Fitting a nanobody to a bacterial DUF4145 domain

The starting design is a nanobody that lies against the helices of a bacterial DUF4145 domain-containing protein, making most of its contacts through CDR2. Every structure and binding outcome here is computed by a structure prediction model, not measured.

Target sequence: MDQETVRIFPAPQDVSEDLPERARAYLDQAISSLSAPAGAVMLAASAVDSMLKAKNLTSGGLYARIDEAAKAHLITAEMAQWAHDVRLDANDQRHADDSAPLPDEAQARKCVEFALALGQFMFVLPARVQRGIKSAQGAT

Starting nanobody: QVQLQESGGGLVQPGGSLRLSCAASGSISSLLGVGWYRQPPGKQREWVATIFDDGIIVYADSVKGRFAISRDNAKNTVYLQMNDLKPEDTAVYYCNALKGTKKSWGQGTQVTVSS

Predicted complex (target, then binder):
Amino acid sequence: MDQETVRIFPAPQDVSEDLPERARAYLDQAISSLSAPAGAVMLAASAVDSMLKAKNLTSGGLYARIDEAAKAHLITAEMAQWAHDVRLDANDQRHADDSAPLPDEAQARKCVEFALALGQFMFVLPARVQRGIKSAQGAT
Amino acid sequence: QVQLQESGGGLVQPGGSLRLSCAASGSISSLLGVGWYRQPPGKQREWVATIFDDGIIVYADSVKGRFAISRDNAKNTVYLQMNDLKPEDTAVYYCNALKGTKKSWGQGTQVTVSS
Repeated sequence: MDQETVRIFPAPQDVSEDLPERARAYLDQAISSLSAPAGAVMLAASAVDSMLKAKNLTSGGLYARIDEAAKAHLITAEMAQWAHDVRLDANDQRHADDSAPLPDEAQARKCVEFALALGQFMFVLPARVQRGIKSAQGAT
Repeated sequence: QVQLQESGGGLVQPGGSLRLSCAASGSISSLLGVGWYRQPPGKQREWVATIFDDGIIVYADSVKGRFAISRDNAKNTVYLQMNDLKPEDTAVYYCNALKGTKKSWGQGTQVTVSS
């Protein structure tokens, strides 16, 4: 029996303009592509990669750079653990062989959710805080 | 604002090939990415493939291994090479920019896979 009577394609989520331009483009596409889960996971991972590069974390694999971000206090240790738990590397394992299970839509949503949260923490919230500091200093 | 125009559709037998073109009116290098989409008869528009300006390429699972997206900056054109076409690939195909232009859907180019 097909359980798809309530399959809802939510309206595209707006991705903040405080994100690096490339990360935003990957996330916009990932949100639009959740019905193609392997592609959405790849795009979420590409967005995370782009965010890390925008913070000059360019050496090593994705998880090593996430761990470095935590050590540098750009993210929390809990966020680094979250990255490991959502398995952003699911697409990287596919190029090693064809036996790895393909991600499903639920896995893709988790990866996109992590990538959005990372963007909020590393870029959007700091930009908002900086704007708040400027207002509080009474320049206006 | 860069305008995009689709062409190259037609009638083809199952197992055949077509190459679609997405021609830009301005510099395609000003775009972060170009996506191909399709709308099968009586169904919602769905994403097919995307190429980003840094060469990252992603495909929908239904076309992976059969379709190849590429871009030619000198000709301001993105191509979708469609091989091993199947009746379920029948759709109107559209291209659109990911960023830097307002999304609007043109007339597209019809691809019909039928014996």

Numbering runs sequentially along each chain, without a standard antibody scheme. In CDR2, F52, I56 and V58 cover a largely hydrophobic patch formed by target A25, Y26, M42 and L43. Binder D53 and D54 form salt bridges with target R22, and binder T50 hydrogen-bonds to target Q29. Framework W47 rests on target Q29, S33 and A36, while binder L32 and K99 touch target E21. Each variant edits the baseline, the best design so far.

What does K103R do in CDR3? Predicted affinity rises. The lysine had no steady contact, whereas the arginine forms a salt bridge with target D28, plausibly helped by its longer reach. Binder L98 also settles against target A25. The edit joins the baseline.

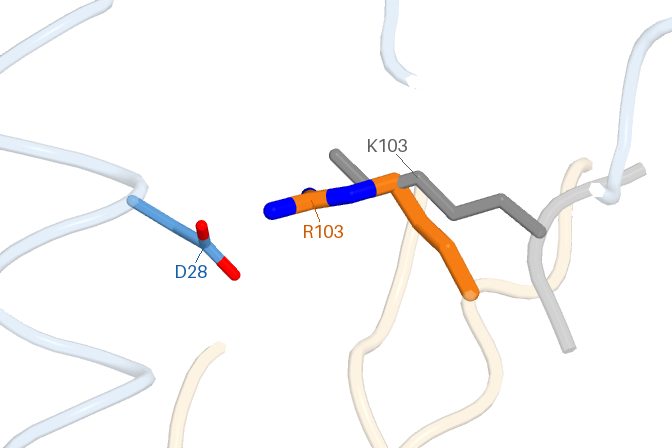
K103R near target D28, with the old binder laid onto the new pose; close-ups show old side chains in gray, new ones in orange and target residues in blue. These views use one predicted model apiece and draw its polar contacts as dashes; the text goes by what most predictions agree on, which may be fewer bonds.

How does F52W+T101W fare? It falls far behind in the prediction, with no reliable placement on the target. Binder F52 sat among target A25, Y26, Q29 and L43, and CDR3's T101 against target E17 and R24. Tryptophan may crowd either site, but the pair cannot tell us which.

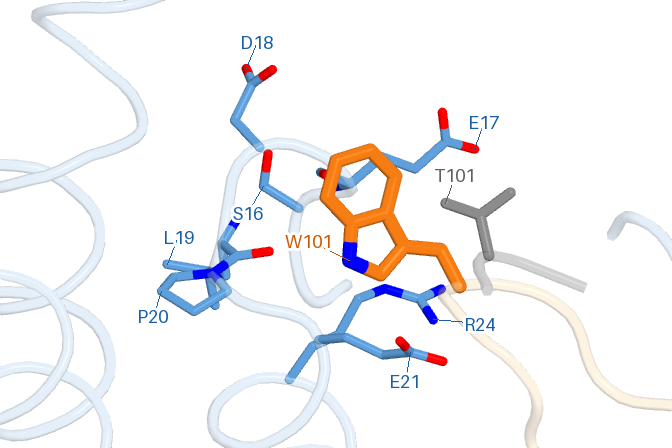
T101W near target E17, E21 and R24, laid onto the earlier design's pose.

What about T101Y alone? This is a better predicted binder, and it becomes the baseline. The tyrosine keeps threonine's contacts with target E17 and R24, adds E21, and hydrogen-bonds to the backbone of target E17 and L19. A ring tipped with a hydroxyl seems to suit this spot, offering both packing surface and a partner for exposed backbone.

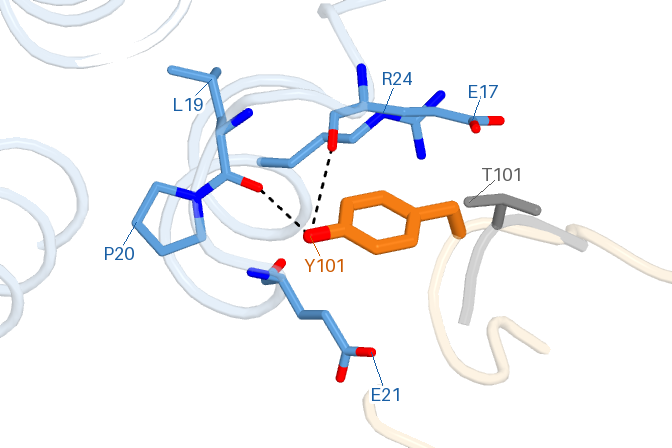
T101Y among target E17, L19, E21 and R24.

Where does L32I+T50S+I56L+G100M lead? Predicted affinity falls, so the baseline stands. In CDR1, I32 extends from target E21 to R22 and A25. Binder S50 keeps the bond to target Q29, L56 moves from target Y26 to L43, and M100 reaches target D28. However, the nanobody shifts, breaking the D54 salt bridge to target R22 and the Y101 bond to target L19. Those losses may outweigh the new packing.

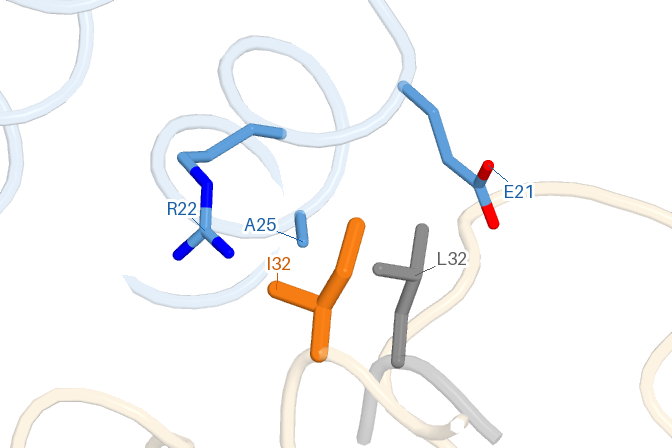
L32I beside target E21, R22 and A25.

What happens with F52L+D54S in CDR2? The variant is far inferior by the score, and the model cannot dock it with confidence. It removes both the ring in the hydrophobic patch and the aspartate that bonded to target R22 and Y26.

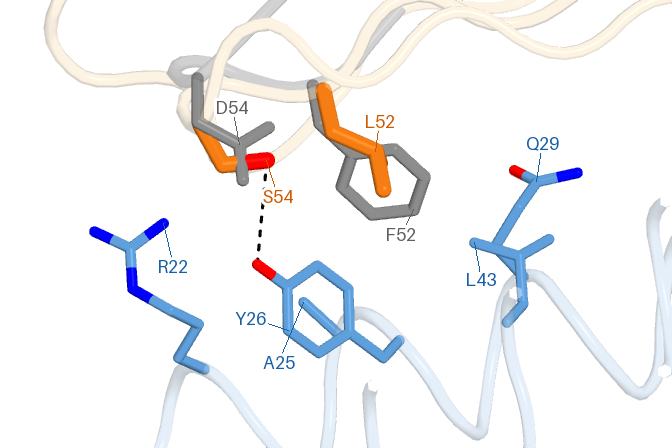
F52L+D54S with target R22, Y26 and L43.

And F52L+D54N? This pair comes out ahead in the prediction and is carried forward. Binder L52 keeps the contacts with target Y26, Q29 and L43, giving up A25. Binder N54 loses the salt bridge but leans on target Y26, while binder D53 gains a hydrogen bond to that tyrosine and I56 moves onto target M42 and L43. Only position 54 differs from the previous variant, so with leucine at 52, asparagine is strongly preferred to serine, perhaps because it preserves aspartate's shape.

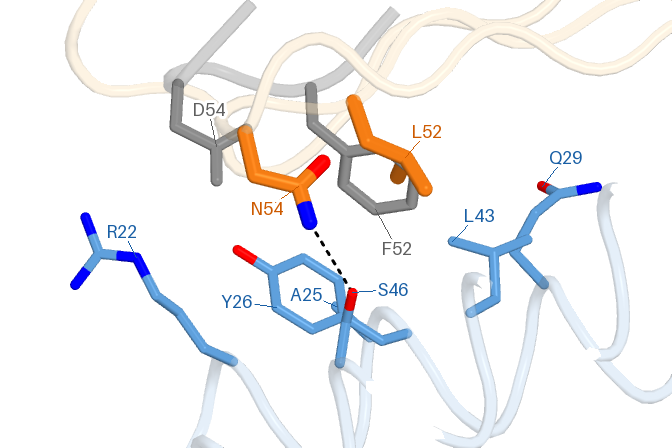
F52L+D54N with target R22, Y26, Q29 and L43.

How does the model judge L52P+D53N+I56L+Y101F? Predicted affinity drops sharply, and no dependable pose emerges. Proline constrains the CDR2 backbone, N53 lacks the charge that paired with target R22, and F101 lacks the hydroxyl for bonding to the target backbone. Any of these could contribute.

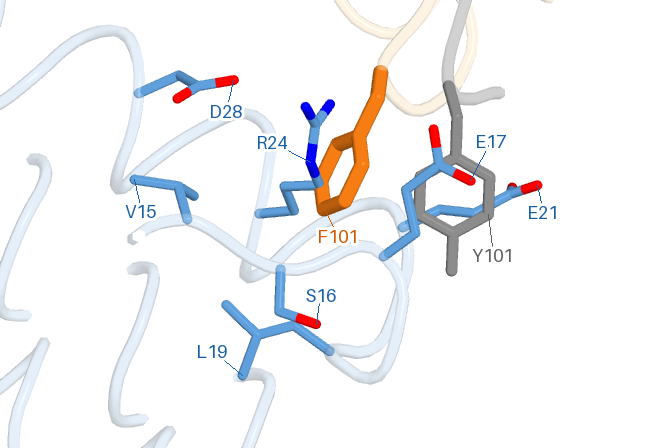
Y101F near target E17, L19 and R24, laid onto the earlier design's pose.

What comes of L32N+Y59L+G100N+Y101N? It is a much poorer predicted binder. Binder N32 still touches target E21 and A25, position 59 still only grazes target A36, and the N100 backbone bonds to target E21. But binder N101 holds only target R24, abandoning E17, L19 and E21. Losing tyrosine's broad grip is a likely cause, though it is not isolated here.

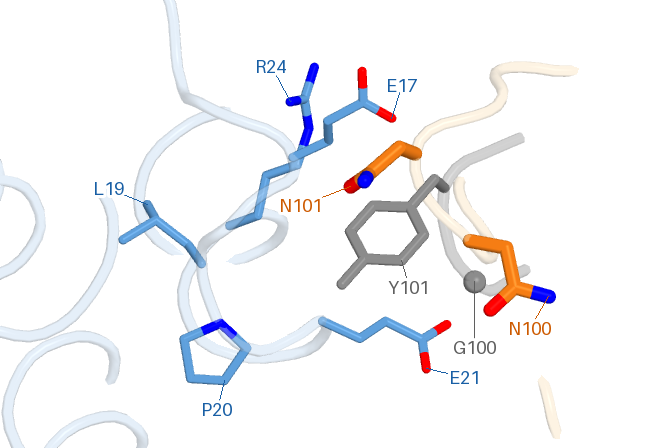
Y101N+G100N with target E17, L19, E21 and R24.

What is the effect of I56L+L98F? The pair lands far behind in the prediction. Position 56 still meets target M42 and L43, and position 98 in CDR3 still meets target A25. The nanobody shifts on the target, but the contacts offer no clear explanation for the drop.

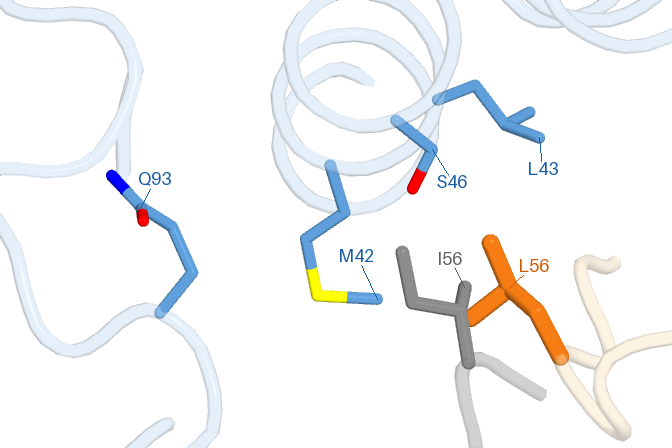
I56L beside target M42 and L43.

How about L52F+N54Q+I56L+Y101H? Predicted affinity falls steeply, with no trustworthy pose. Both F52 and Q54 put more bulk where their predecessors touched target Y26, and H101 may be too short to reach the target backbone as tyrosine did. The blame cannot be divided among the edits.

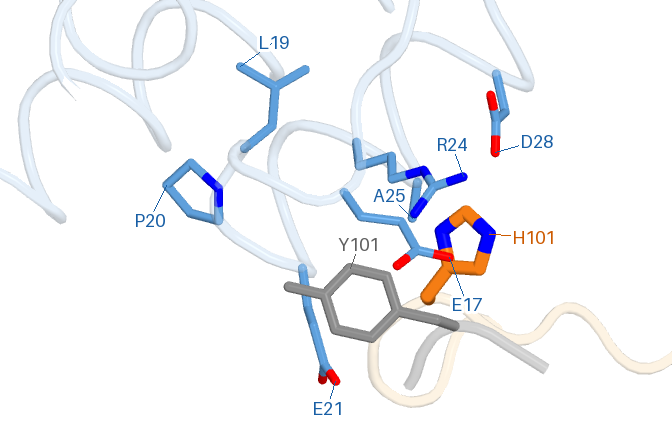
Y101H with target E17, L19, E21 and R24.

What does G33S+I56L+L98F+K99R give? It is superior by the score and becomes the baseline. Binder F98 now lies against target R24 as well as A25, L56 stays on target M42 and L43, and the G100 backbone bonds to target E21. Since I56L+L98F alone did poorly, G33S, K99R or both must make the difference. Yet S33 in CDR1 has no steady contact and R99 only brushes target E21, so they may act indirectly, by shaping the loops.

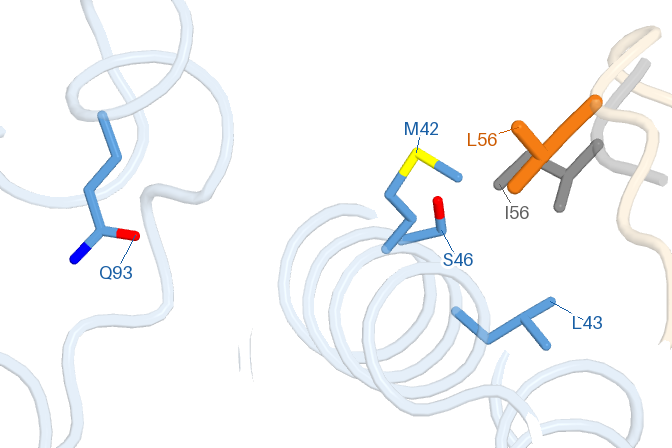
I56L with target M42, L43, S46 and Q93.

How does L32F+T50L+L52M+Y101G turn out? It is a far poorer predicted binder that the model cannot place reliably. Leucine at 50 cannot make threonine's side-chain hydrogen bond to target Q29, and glycine at 101 removes a side chain that spanned target S16 to R24. The larger F32 and more flexible M52 could also disturb the packing.

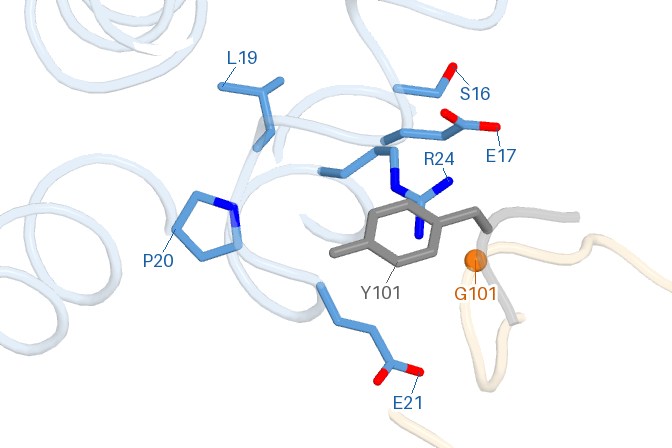
Y101G with target S16, E17, E21 and R24.

What about L52W+F98Q? Predicted affinity falls a long way. Binder W52 touches more than leucine did, adding target A25 and Q29 to Y26 and L43. However, Q98 loses target R24 and hardly reaches A25, and binder D53 loses its bond to target Y26. The extra bulk may displace useful neighbors, or the missing ring at 98 may be the larger cost.

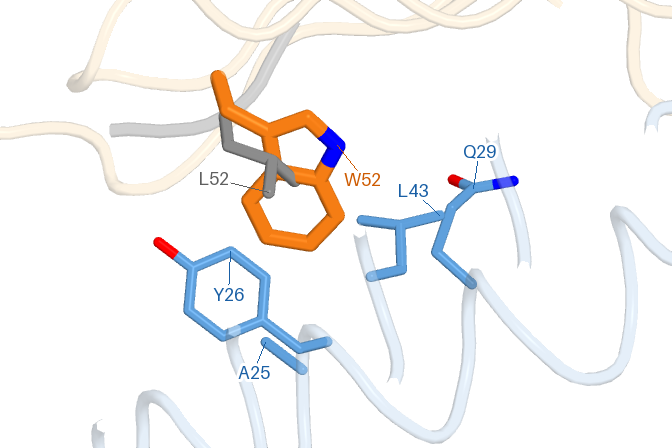
L52W among target A25, Y26, Q29 and L43.

Where does D53T+Y59H+Y101L+R103G land? It is far inferior by the score, without a convincing pose. Binder positions 59 and 103 were only lightly engaged, so the likelier costs are the D53 salt bridge to target R22 and the Y101 bonds to the target backbone.

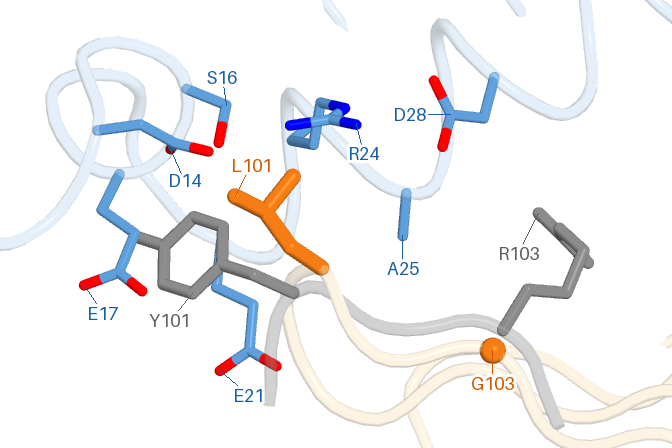
Y101L+R103G near target E17, R24 and D28, laid onto the earlier design's pose.

What does F98W+R103K change? Predicted affinity stays about level, and the baseline is kept. Binder W98 adds a hydrogen bond to target D28, and K103 forms a salt bridge there, where arginine had come to make only glancing contact. Meanwhile, binder G100 and Y101 lose backbone bonds to target E21, so gains and losses may cancel.

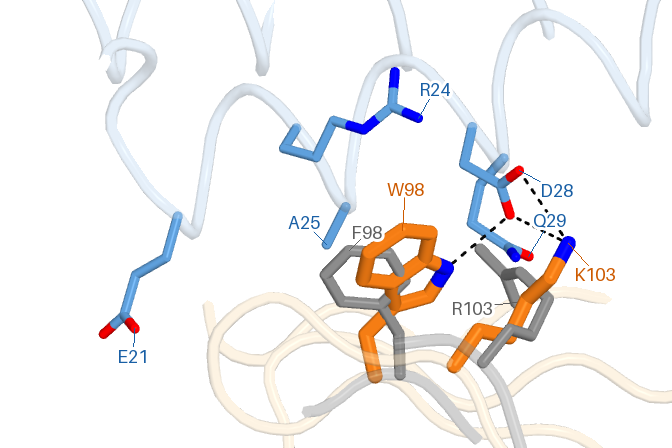
F98W+R103K with target R24, A25 and D28.

The best design overall carries G33S+F52L+D54N+I56L+L98F+K99R+T101Y+K103R. It is a far better predicted binder than the start, with a confidently modelled interface.

Final nanobody: QVQLQESGGGLVQPGGSLRLSCAASGSISSLLSVGWYRQPPGKQREWVATILDNGLIVYADSVKGRFAISRDNAKNTVYLQMNDLKPEDTAVYYCNAFRGYKRSWGQGTQVTVSS

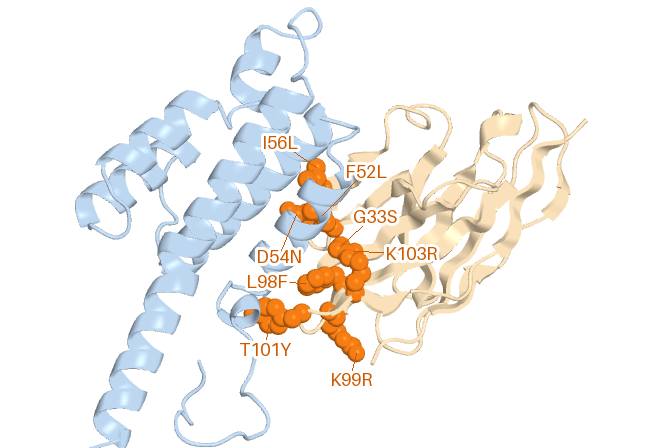
The final complex, with the target in pale blue, the binder in pale orange and side chains that differ from the start as orange spheres.

The predictions favor tyrosine at binder position 101, packed against target E17, E21 and R24 and bonded to the nearby backbone. In CDR2, they favor aliphatic side chains at 52, 56 and 58 over target Y26, M42 and L43. Around these sit an aspartate at 53 for target R22 and Y26, a hydroxyl at 50 for target Q29, and asparagine at 54. Binder L32 and W47 supply further packing.

An aromatic at 98 suits target R24 and A25, though phenylalanine helped only in the company of S33 and R99. A positive side chain at 103 can reach target D28, with arginine's advantage depending on its surroundings.

The predictions argue against serine at 54 alongside L52. Every variant that replaced Y101 or D53, or put tryptophan or proline at 52, also fell far behind, although each carried other edits that may share the blame.